Scientist: A lone tryptophan sits on a strand in this site, the only one in the target's sequence. The target is a DUF493 domain-containing protein from a Bacteriovoracaceae bacterium, and the binder is a 66-residue miniprotein.

The target sequence is: MAYFLYTKSPRIEYPCTWVYKLFGKSQDAIRGAVALIAAGRHYTLKPSRSSRNNRYHCMNLELRVMSDEDRRGLSDALGAHEEILLVL

The starting binder is: GSIDAANLSREEKKALVKRLRKAVEAGDGAVPEEYKDQFEELAEQVGLKGTPMQAIEKLEEYLEDQ

Backbone model:
């Protein structure tokens, strides 16, 4: 039996298409953050359903990521941006 | 909703957060797609901010303090 079956998580094979769910106070604020952080990358950024309390907006960011480091770095940069409330 | 994560008991929320932590650690910071809606619901209780692990840490503190 392969070792990673005991760790309960399959290894991510790179490069791959990844989708981040981004929350912010407006779609324009989210678009601005993504444009800065993903500058020079090809991506799509589409609205998702609004928040359950309608106090924030949700958008899906889709792009190719090249490694664990690339994917994690994007997540960290997005999560640290003042206009991004939460990255999932 | 009657089935959303916000309606779980405190002990059920603790169990879910423990499972979420393991999943996020195993995914190197990524939340599995099937958990994202539940994660969002729980994170709203502690204020949406940051990365999945930051939100998990806040959730763990919140649930221990109840």
């Amino acid at each position: 039996m392969a070792y990673f079956l005991y760790t309960k998580s399959p290894r991510i094979e790179y490069p791959c298409t990844w989708v981040y769910k981004l929350f912010g106070k407006s779609q324009d604020a989210i678009r601005g953050a993504v444009a800065l952080i993903a500058a020079g990358r090809h991506y799509t950024l589409k609205p998702s359903r609004s928040s359950r309390n309608n106090r924030y907006h949700c958008m899906n960011l889709e792009l190719r990521v090249m490694s664990d480091e690339d994917r994690r770095g994007l997540s960290d940069a997005l999560g640290a941006h003042e206009e991004i409330l939460l990255v999932l | 909703g009657s089935i959303d994560a916000a309606n779980l008991s405190r002990e059920e929320k603790k169990a879910l957060v423990k499972r979420l932590r393991k999943a996020v650690e195993a995914g190197d910071g990524a939340v599995p797609e099937e958990y994202k809606d539940q994660f969002e619901e729980l994170a709203e209780q502690v204020g949406l901010k940051g990365t999945p692990m930051q939100a998990i840490e806040k959730l763990e503190e919140y649930l221990e303090d109840q």

Colleague: That is the target's Trp18, in a site that also takes in neighbouring strands, loops and a helix. Every structure and binding outcome here is computed rather than measured.

Scientist: The first step edits the binder's loops. Do Val31→Ser and Leu48→Val weaken or strengthen its association with the target?

Colleague: They weaken it greatly in the prediction, which finds no reliable binding pose. Leu48 rests against the target's Tyr56 and Leu86, while Val31 only grazes its Leu88. Shorter valine may not reach those partners, though the edits can't be separated. The starting design remains the baseline.

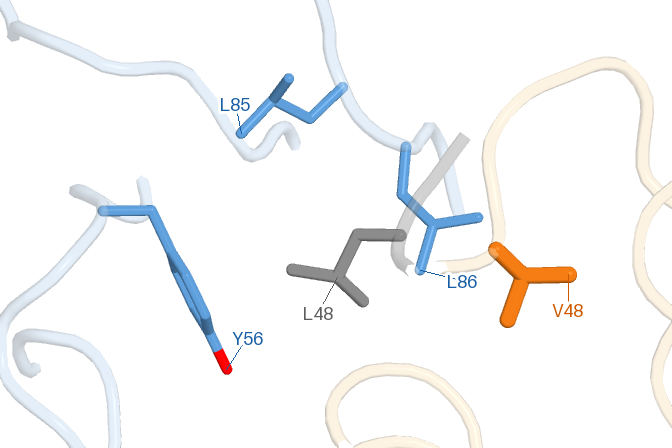
Leu48→Val is overlaid on the baseline pose near target Tyr56, Leu85 and Leu86, with the old side chain gray, the new one orange and target residues blue. Only one of the repeated predictions is pictured each time, with dashes for its possible hydrogen bonds; the discussion ignores those that don't recur across predictions.

Scientist: Does Gly50→Pro loosen or tighten the binder's grip?

Colleague: The predicted grip is far looser, with no convincing pose. This loop glycine makes backbone hydrogen bonds with the target's strand at Leu85 and Val87. Proline lacks an amide hydrogen and restricts the backbone, so it probably disrupts that pairing.

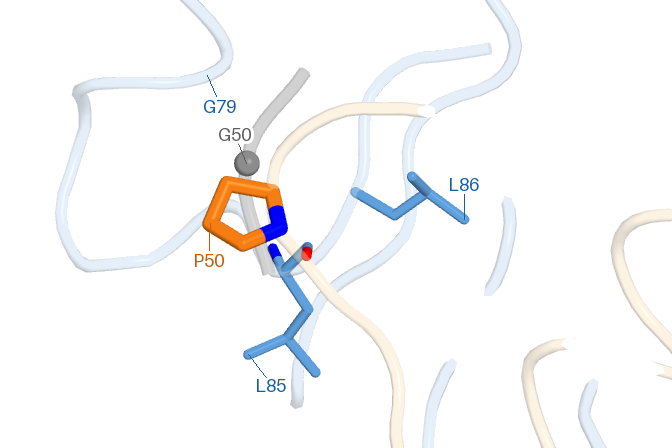
Gly50→Pro is shown with target Gly79, Leu85 and Leu86.

Scientist: Tell me whether Asp28→Trp with Glu40→Ala gains or loses affinity.

Colleague: It loses much of its predicted affinity, and its placement becomes uncertain. Asp28, in a loop, forms salt bridges with the target's Arg71 and Arg72. Glu40, on the binder's second helix, lies against target Phe23 and hydrogen-bonds to Tyr56. Neither replacement can supply those polar side-chain interactions, and either could be responsible.

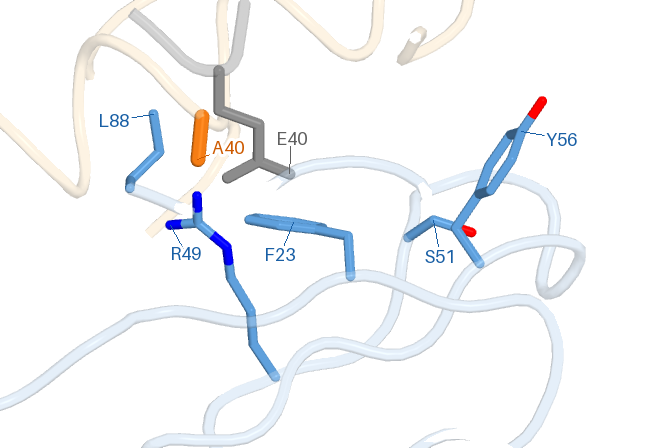
Glu40→Ala is shown with target Phe23, Arg49, Ser51, Tyr56 and Leu88.

Scientist: Does Phe39→Pro weaken the interaction?

Colleague: Yes, the modelled interaction is far weaker, and no trustworthy pose emerges. Phe39 leans from the second helix onto the target's Leu88. Proline probably both shrinks that hydrophobic contact and distorts the helix.

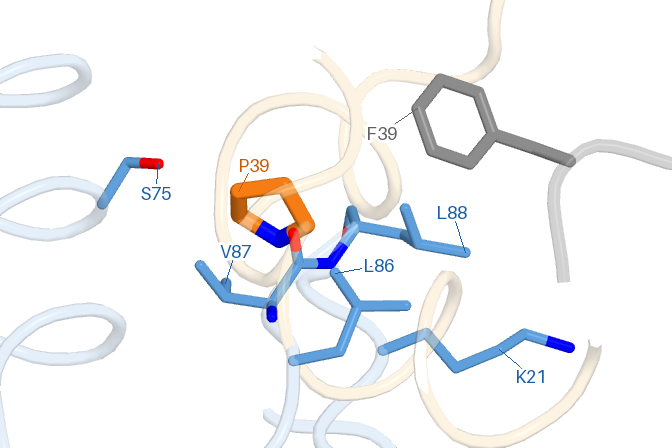
Phe39→Pro is overlaid on the baseline pose near target Lys21, Ser75, Leu86, Val87 and Leu88.

Scientist: What do Phe39→Asp, Glu40→Lys and Lys49→Gly together do to the association?

Colleague: They are predicted to weaken it severely, leaving no dependable pose. One puts a charge beside the target's Leu88, and another reverses the charge near its Phe23 and Tyr56. Loop residue Lys49 bonds to target Leu85 through the backbone, which glycine could still do, though with more flexibility. This step can't apportion the loss.

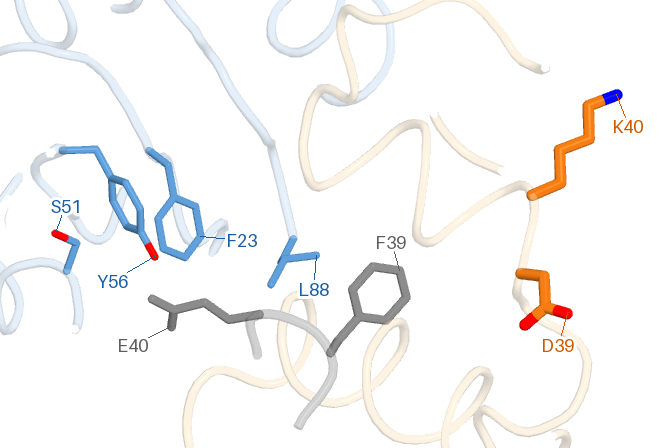
Glu40→Lys and Phe39→Asp are overlaid on the baseline pose near target Phe23, Ser51, Tyr56 and Leu88.

Scientist: How does the grip respond to Ala30→Val, Glu40→Ala and Glu41→Gln?

Colleague: It weakens in the prediction, though a pose survives. Ala30, in a loop, sits against the target's Trp18, whereas valine only brushes it. Ala40 loses the hydrogen bond to target Tyr56 and most of the contact with Phe23. Position 41 skims target Arg52 either way. The binder's Val31 settles onto target Leu88, but its Gly50 loses the bond to Val87, suggesting a shifted fit.

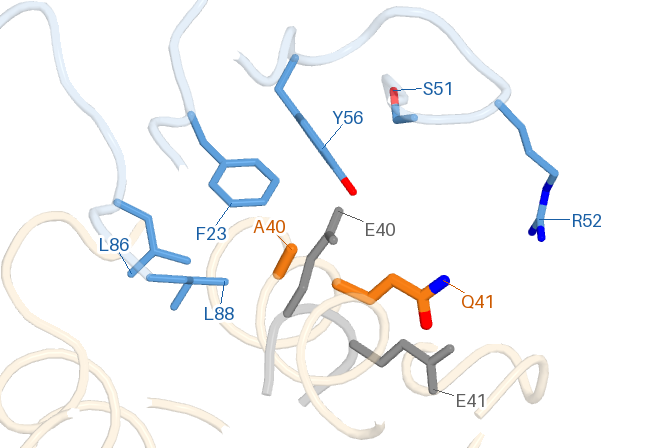
Glu40→Ala and Glu41→Gln are shown with target Phe23, Ser51, Arg52, Tyr56, Leu86 and Leu88.

Scientist: Tell me whether Phe39→Asp alone gains or loses affinity.

Colleague: Predicted affinity falls steeply, again without a credible pose. A carboxylate is a poor substitute for an aromatic ring against the target's Leu88, presumably because burying it costs favourable contact with water. This edit alone would be enough to account for the loss in the earlier trio that contained it.

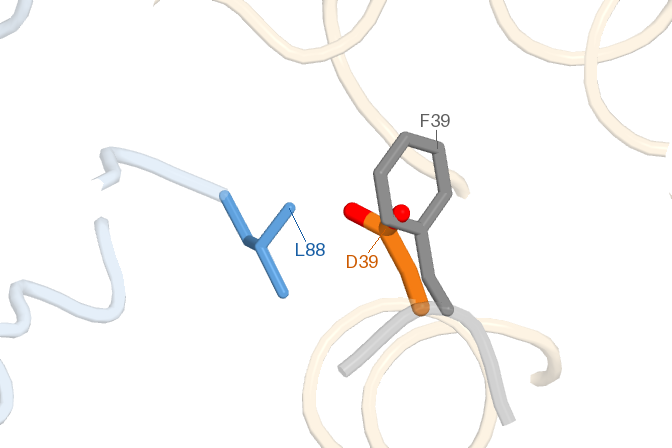
Phe39→Asp is overlaid on the baseline pose beside target Leu88.

Scientist: Does Asp28→Asn weaken the interaction?

Colleague: No, the predicted interaction tightens, and this becomes the baseline. Aspartate pairs with the target's Arg71 and Arg72, but also sits close to its negatively charged Asp68. Asparagine gives up the salt bridges, keeps the backbone hydrogen bond to Arg71 and hydrogen-bonds to Arg72. Relief from repulsion apparently outweighs the lost attraction.

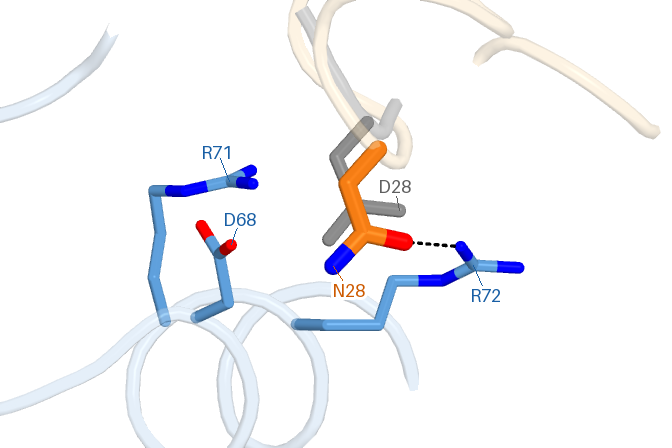
Asp28→Asn is shown with target Asp68, Arg71 and Arg72.

Scientist: Do Phe39→Leu and Gln45→Glu weaken or strengthen the association?

Colleague: They strengthen it in the model, and both join the baseline. Leucine keeps the hydrophobic contact with the target's Leu88, so an aromatic ring isn't essential. Position 45, also on the second helix, has no lasting target contact before or after, and the binder's Lys36 comes away from target Lys21. The contacts don't clearly explain the gain or assign it to either edit.

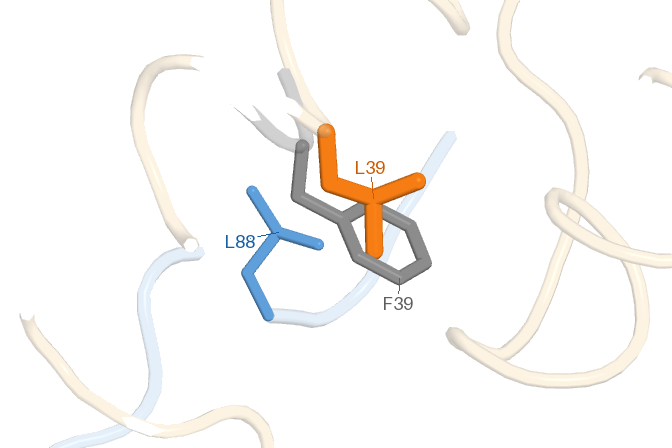
Phe39→Leu is shown beside target Leu88.

Scientist: Is the grip firmer or looser with Ser2→Trp, Pro32→Val and Glu40→Leu?

Colleague: Far looser, by prediction, with no settled pose. Ser2 and Pro32 lie in loops and make no sustained contact with the target, while Glu40 rests on its Phe23. Leucine might seem suited to that ring, but it removes a charge near basic target residues, and losing the proline may also reshape the binder. The cause stays open.

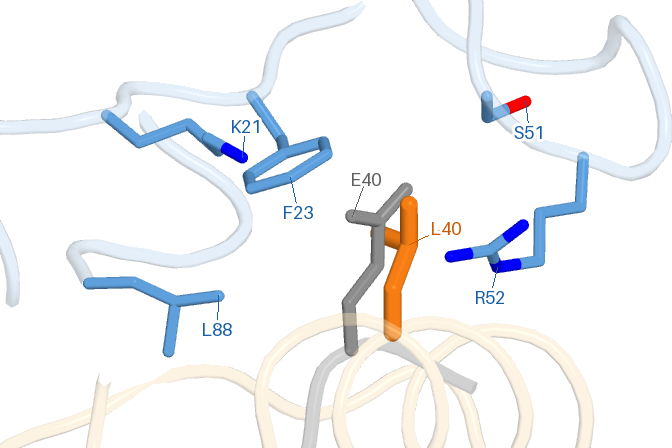
Glu40→Leu is overlaid on the baseline pose near target Lys21, Phe23, Ser51, Arg52 and Leu88.

Scientist: Tell me whether Glu40→Asp, Gly50→Leu and Pro52→Ser gain or lose affinity.

Colleague: They lose a great deal of computed affinity, and no pose is dependable. Aspartate has less reach toward the target's Phe23, and leucine adds bulk where the backbones pair. Pro52, on the third helix, nestles against target Val87 and Leu88, and serine offers less nonpolar surface. All three could contribute.

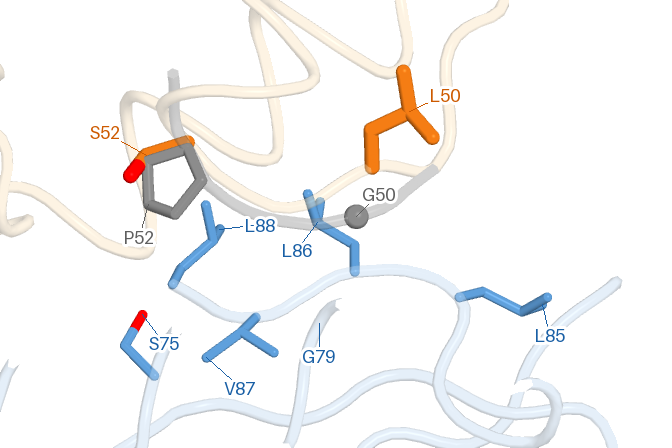
Gly50→Leu and Pro52→Ser are overlaid on the baseline pose near target Ser75, Gly79, Leu85, Leu86, Val87 and Leu88.

Scientist: Do Gly50→Val and Thr51→Tyr weaken the interaction?

Colleague: Yes, drastically in the prediction, which can't place the binder reliably. Thr51 follows the backbone-bonded glycine in the loop and lightly touches the target's Ser75, Asp76, Gly79, Leu86 and Val87. With so many near neighbours, there may be no room for a branched valine or a large ring.

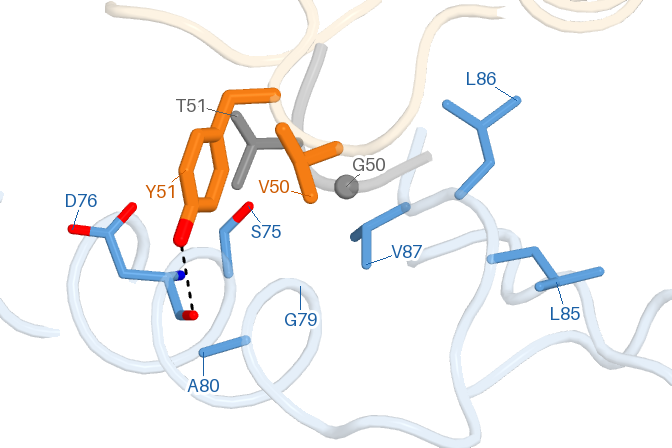
Gly50→Val and Thr51→Tyr are shown with target Ser75, Asp76, Gly79, Ala80, Leu85, Leu86 and Val87.

Scientist: Do Arg19→Lys and Gly29→Ser strengthen or weaken the association?

Colleague: The predicted association is much weaker, with no clear pose. Arg19, on the binder's first helix, doesn't consistently reach the target, and Gly29 only grazes the target's Arg71 and Arg72. Those contacts explain little. The loop may need a backbone shape that favours glycine, but that is an inference from paired edits.

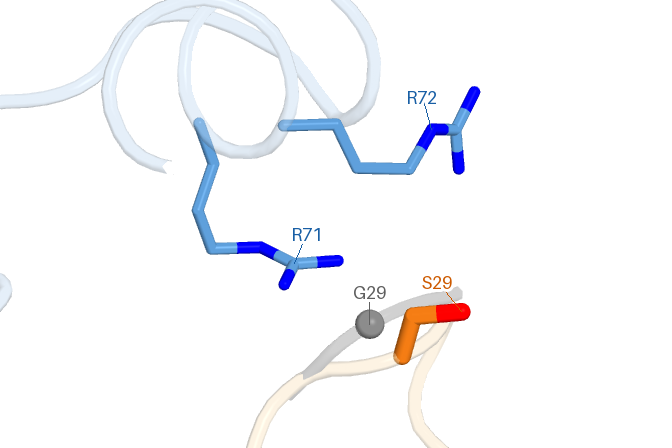
Gly29→Ser is shown with target Arg71 and Arg72.

Scientist: What happens to the grip with Gly27→Ile and Lys36→Val?

Colleague: It is predicted to weaken sharply. At the end of the first helix, Ile27 keeps glycine's backbone bond to the target's Arg71 and adds packing against Pro10. On the second helix, Val36 meets target Lys21, where the lysine only brushed Val19 and Leu88. The contacts don't account for the loss, so added packing is no guarantee of improvement.

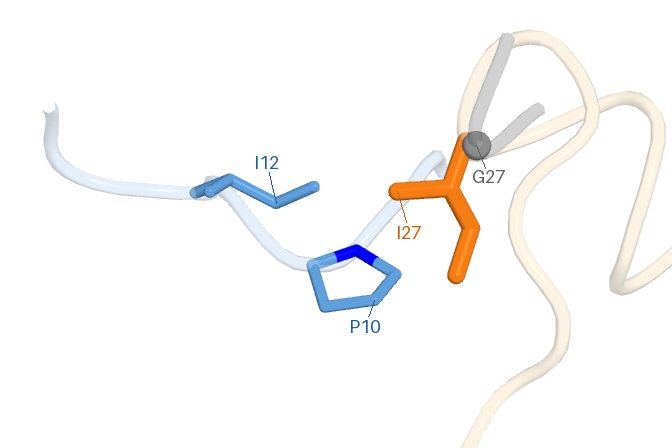
Gly27→Ile is shown with target Pro10 and Ile12.

Scientist: Tell me whether Gly29→Tyr with Gly50→Ile gains or loses affinity.

Colleague: It loses heavily in predicted affinity and has no convincing pose. Large side chains replace one loop glycine beside the target's Arg71 and Arg72 and another bonded to its Leu85 and Val87. Crowding or backbone strain at either place is plausible.

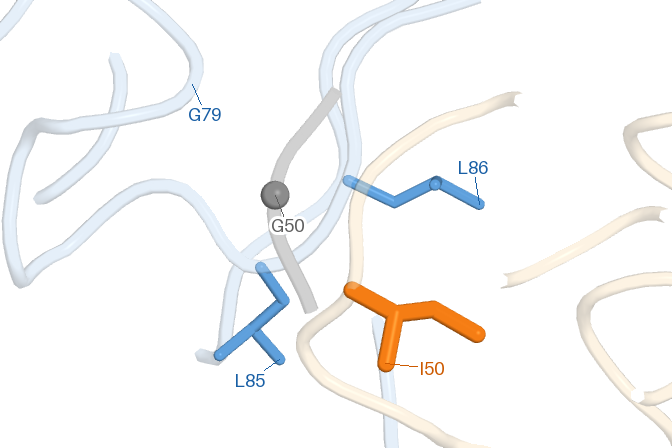
Gly50→Ile is shown with target Gly79, Leu85 and Leu86.

Scientist: Do Ala30→Gly and Leu39→Ile weaken the interaction?

Colleague: Yes, the modelled interaction is far weaker. Without alanine's methyl group, position 30 hardly meets the target's Trp18, while isoleucine still lies against its Leu88. The binder's Val31, Lys36 and Glu40 gain contacts with target Leu88, Val19 and Tyr56 respectively, without rescuing it. Lost tryptophan packing is a likely contributor, although isoleucine also suits a helix less well than leucine.

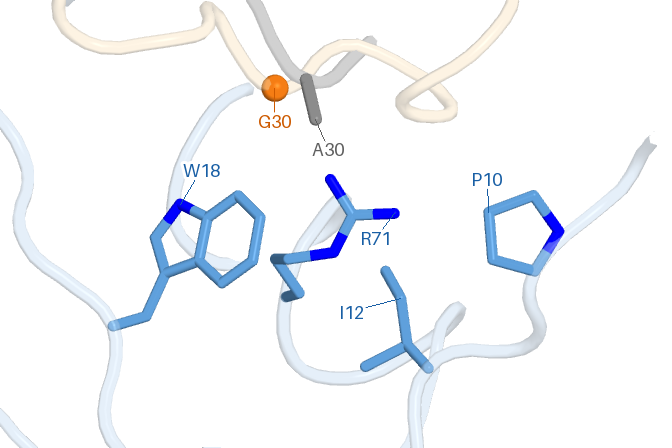
Ala30→Gly is shown with target Pro10, Ile12, Trp18 and Arg71.

Scientist: Do Lys18→Arg, Arg19→Glu and Gln66→Asn weaken or strengthen the association?

Colleague: They are predicted to strengthen it, and all three enter the baseline. Positions 18 and 19 are on the first helix and 66 ends the chain, and none holds a target contact before or after. The binder's Lys36 regains a hydrogen bond to the backbone of target Val19, while its Pro52 comes off Leu88. Any benefit is presumably indirect, and the contacts don't settle why.

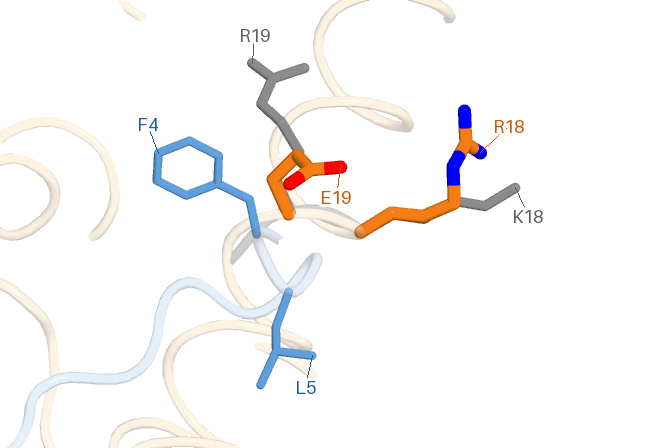
Arg19→Glu and Lys18→Arg are shown with target Phe4 and Leu5.

Scientist: Do Glu41→Arg, Leu48→Phe and Thr51→Phe tighten or loosen the grip?

Colleague: They loosen it greatly in the prediction, and no reliable pose remains. Leu48 now fits among the target's Phe23, Tyr56, Leu85 and Leu86, and Thr51 has close neighbours too, so rings may overfill both spaces. Arg41 also puts a positive charge near target Arg52. None is tested alone.

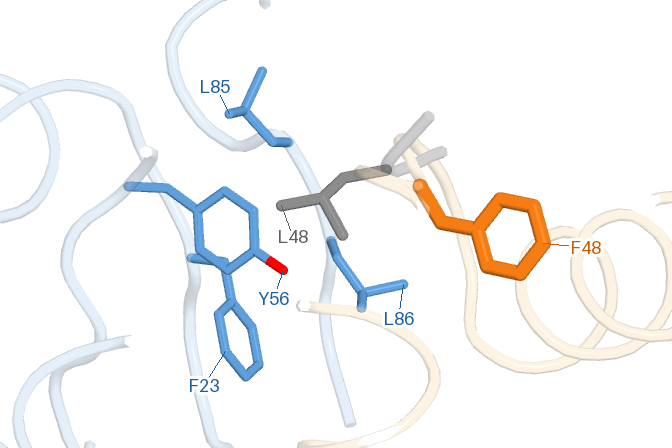
Leu48→Phe is shown with target Phe23, Tyr56, Leu85 and Leu86.

Scientist: Which design comes out best overall?

Colleague: The one carrying Lys18→Arg, Arg19→Glu, Asp28→Asn, Phe39→Leu, Gln45→Glu and Gln66→Asn. Its predicted binding is far better than the start's, and its interface is modelled with confidence.

Its sequence is: GSIDAANLSREEKKALVRELRKAVEAGNGAVPEEYKDQLEELAEEVGLKGTPMQAIEKLEEYLEDN

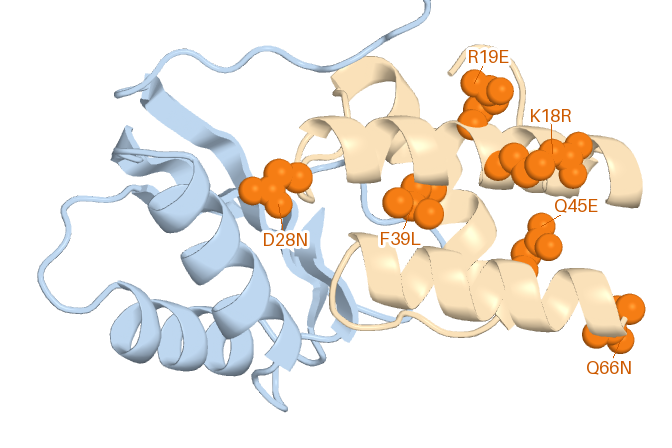
The final complex shows the target in pale blue and the binder in pale orange, with side chains that differ from the start as orange spheres.

Scientist: So what does this target want from a binder?

Colleague: The predictions favour backbone pairing from binder positions 49 and 50 to the target's strand at Leu85 and Val87, with glycine at 50. Around it they favour moderately sized nonpolar side chains on the binder: Leu48 against target Phe23, Tyr56 and Leu86, Leu39 against Leu88, Pro52 against Val87 and Ala30 against Trp18.

Beside the target's Asp68, Arg71 and Arg72, they prefer neutral, hydrogen-bonding asparagine to aspartate at binder position 28. The best design also keeps its Glu40 on target Phe23, Glu44 bonded to Tyr56, Lys36 bonded to the backbone of Val19 and Asp37 in a salt bridge with Lys21.

The clearest things to avoid in the binder are proline at 39 or 50 and aspartate at 39. The predictions also disfavour replacing Gly29, Ala30, Glu40 or Leu48 and adding bulk at 27, 50 or 51, though those warnings rest on combined edits.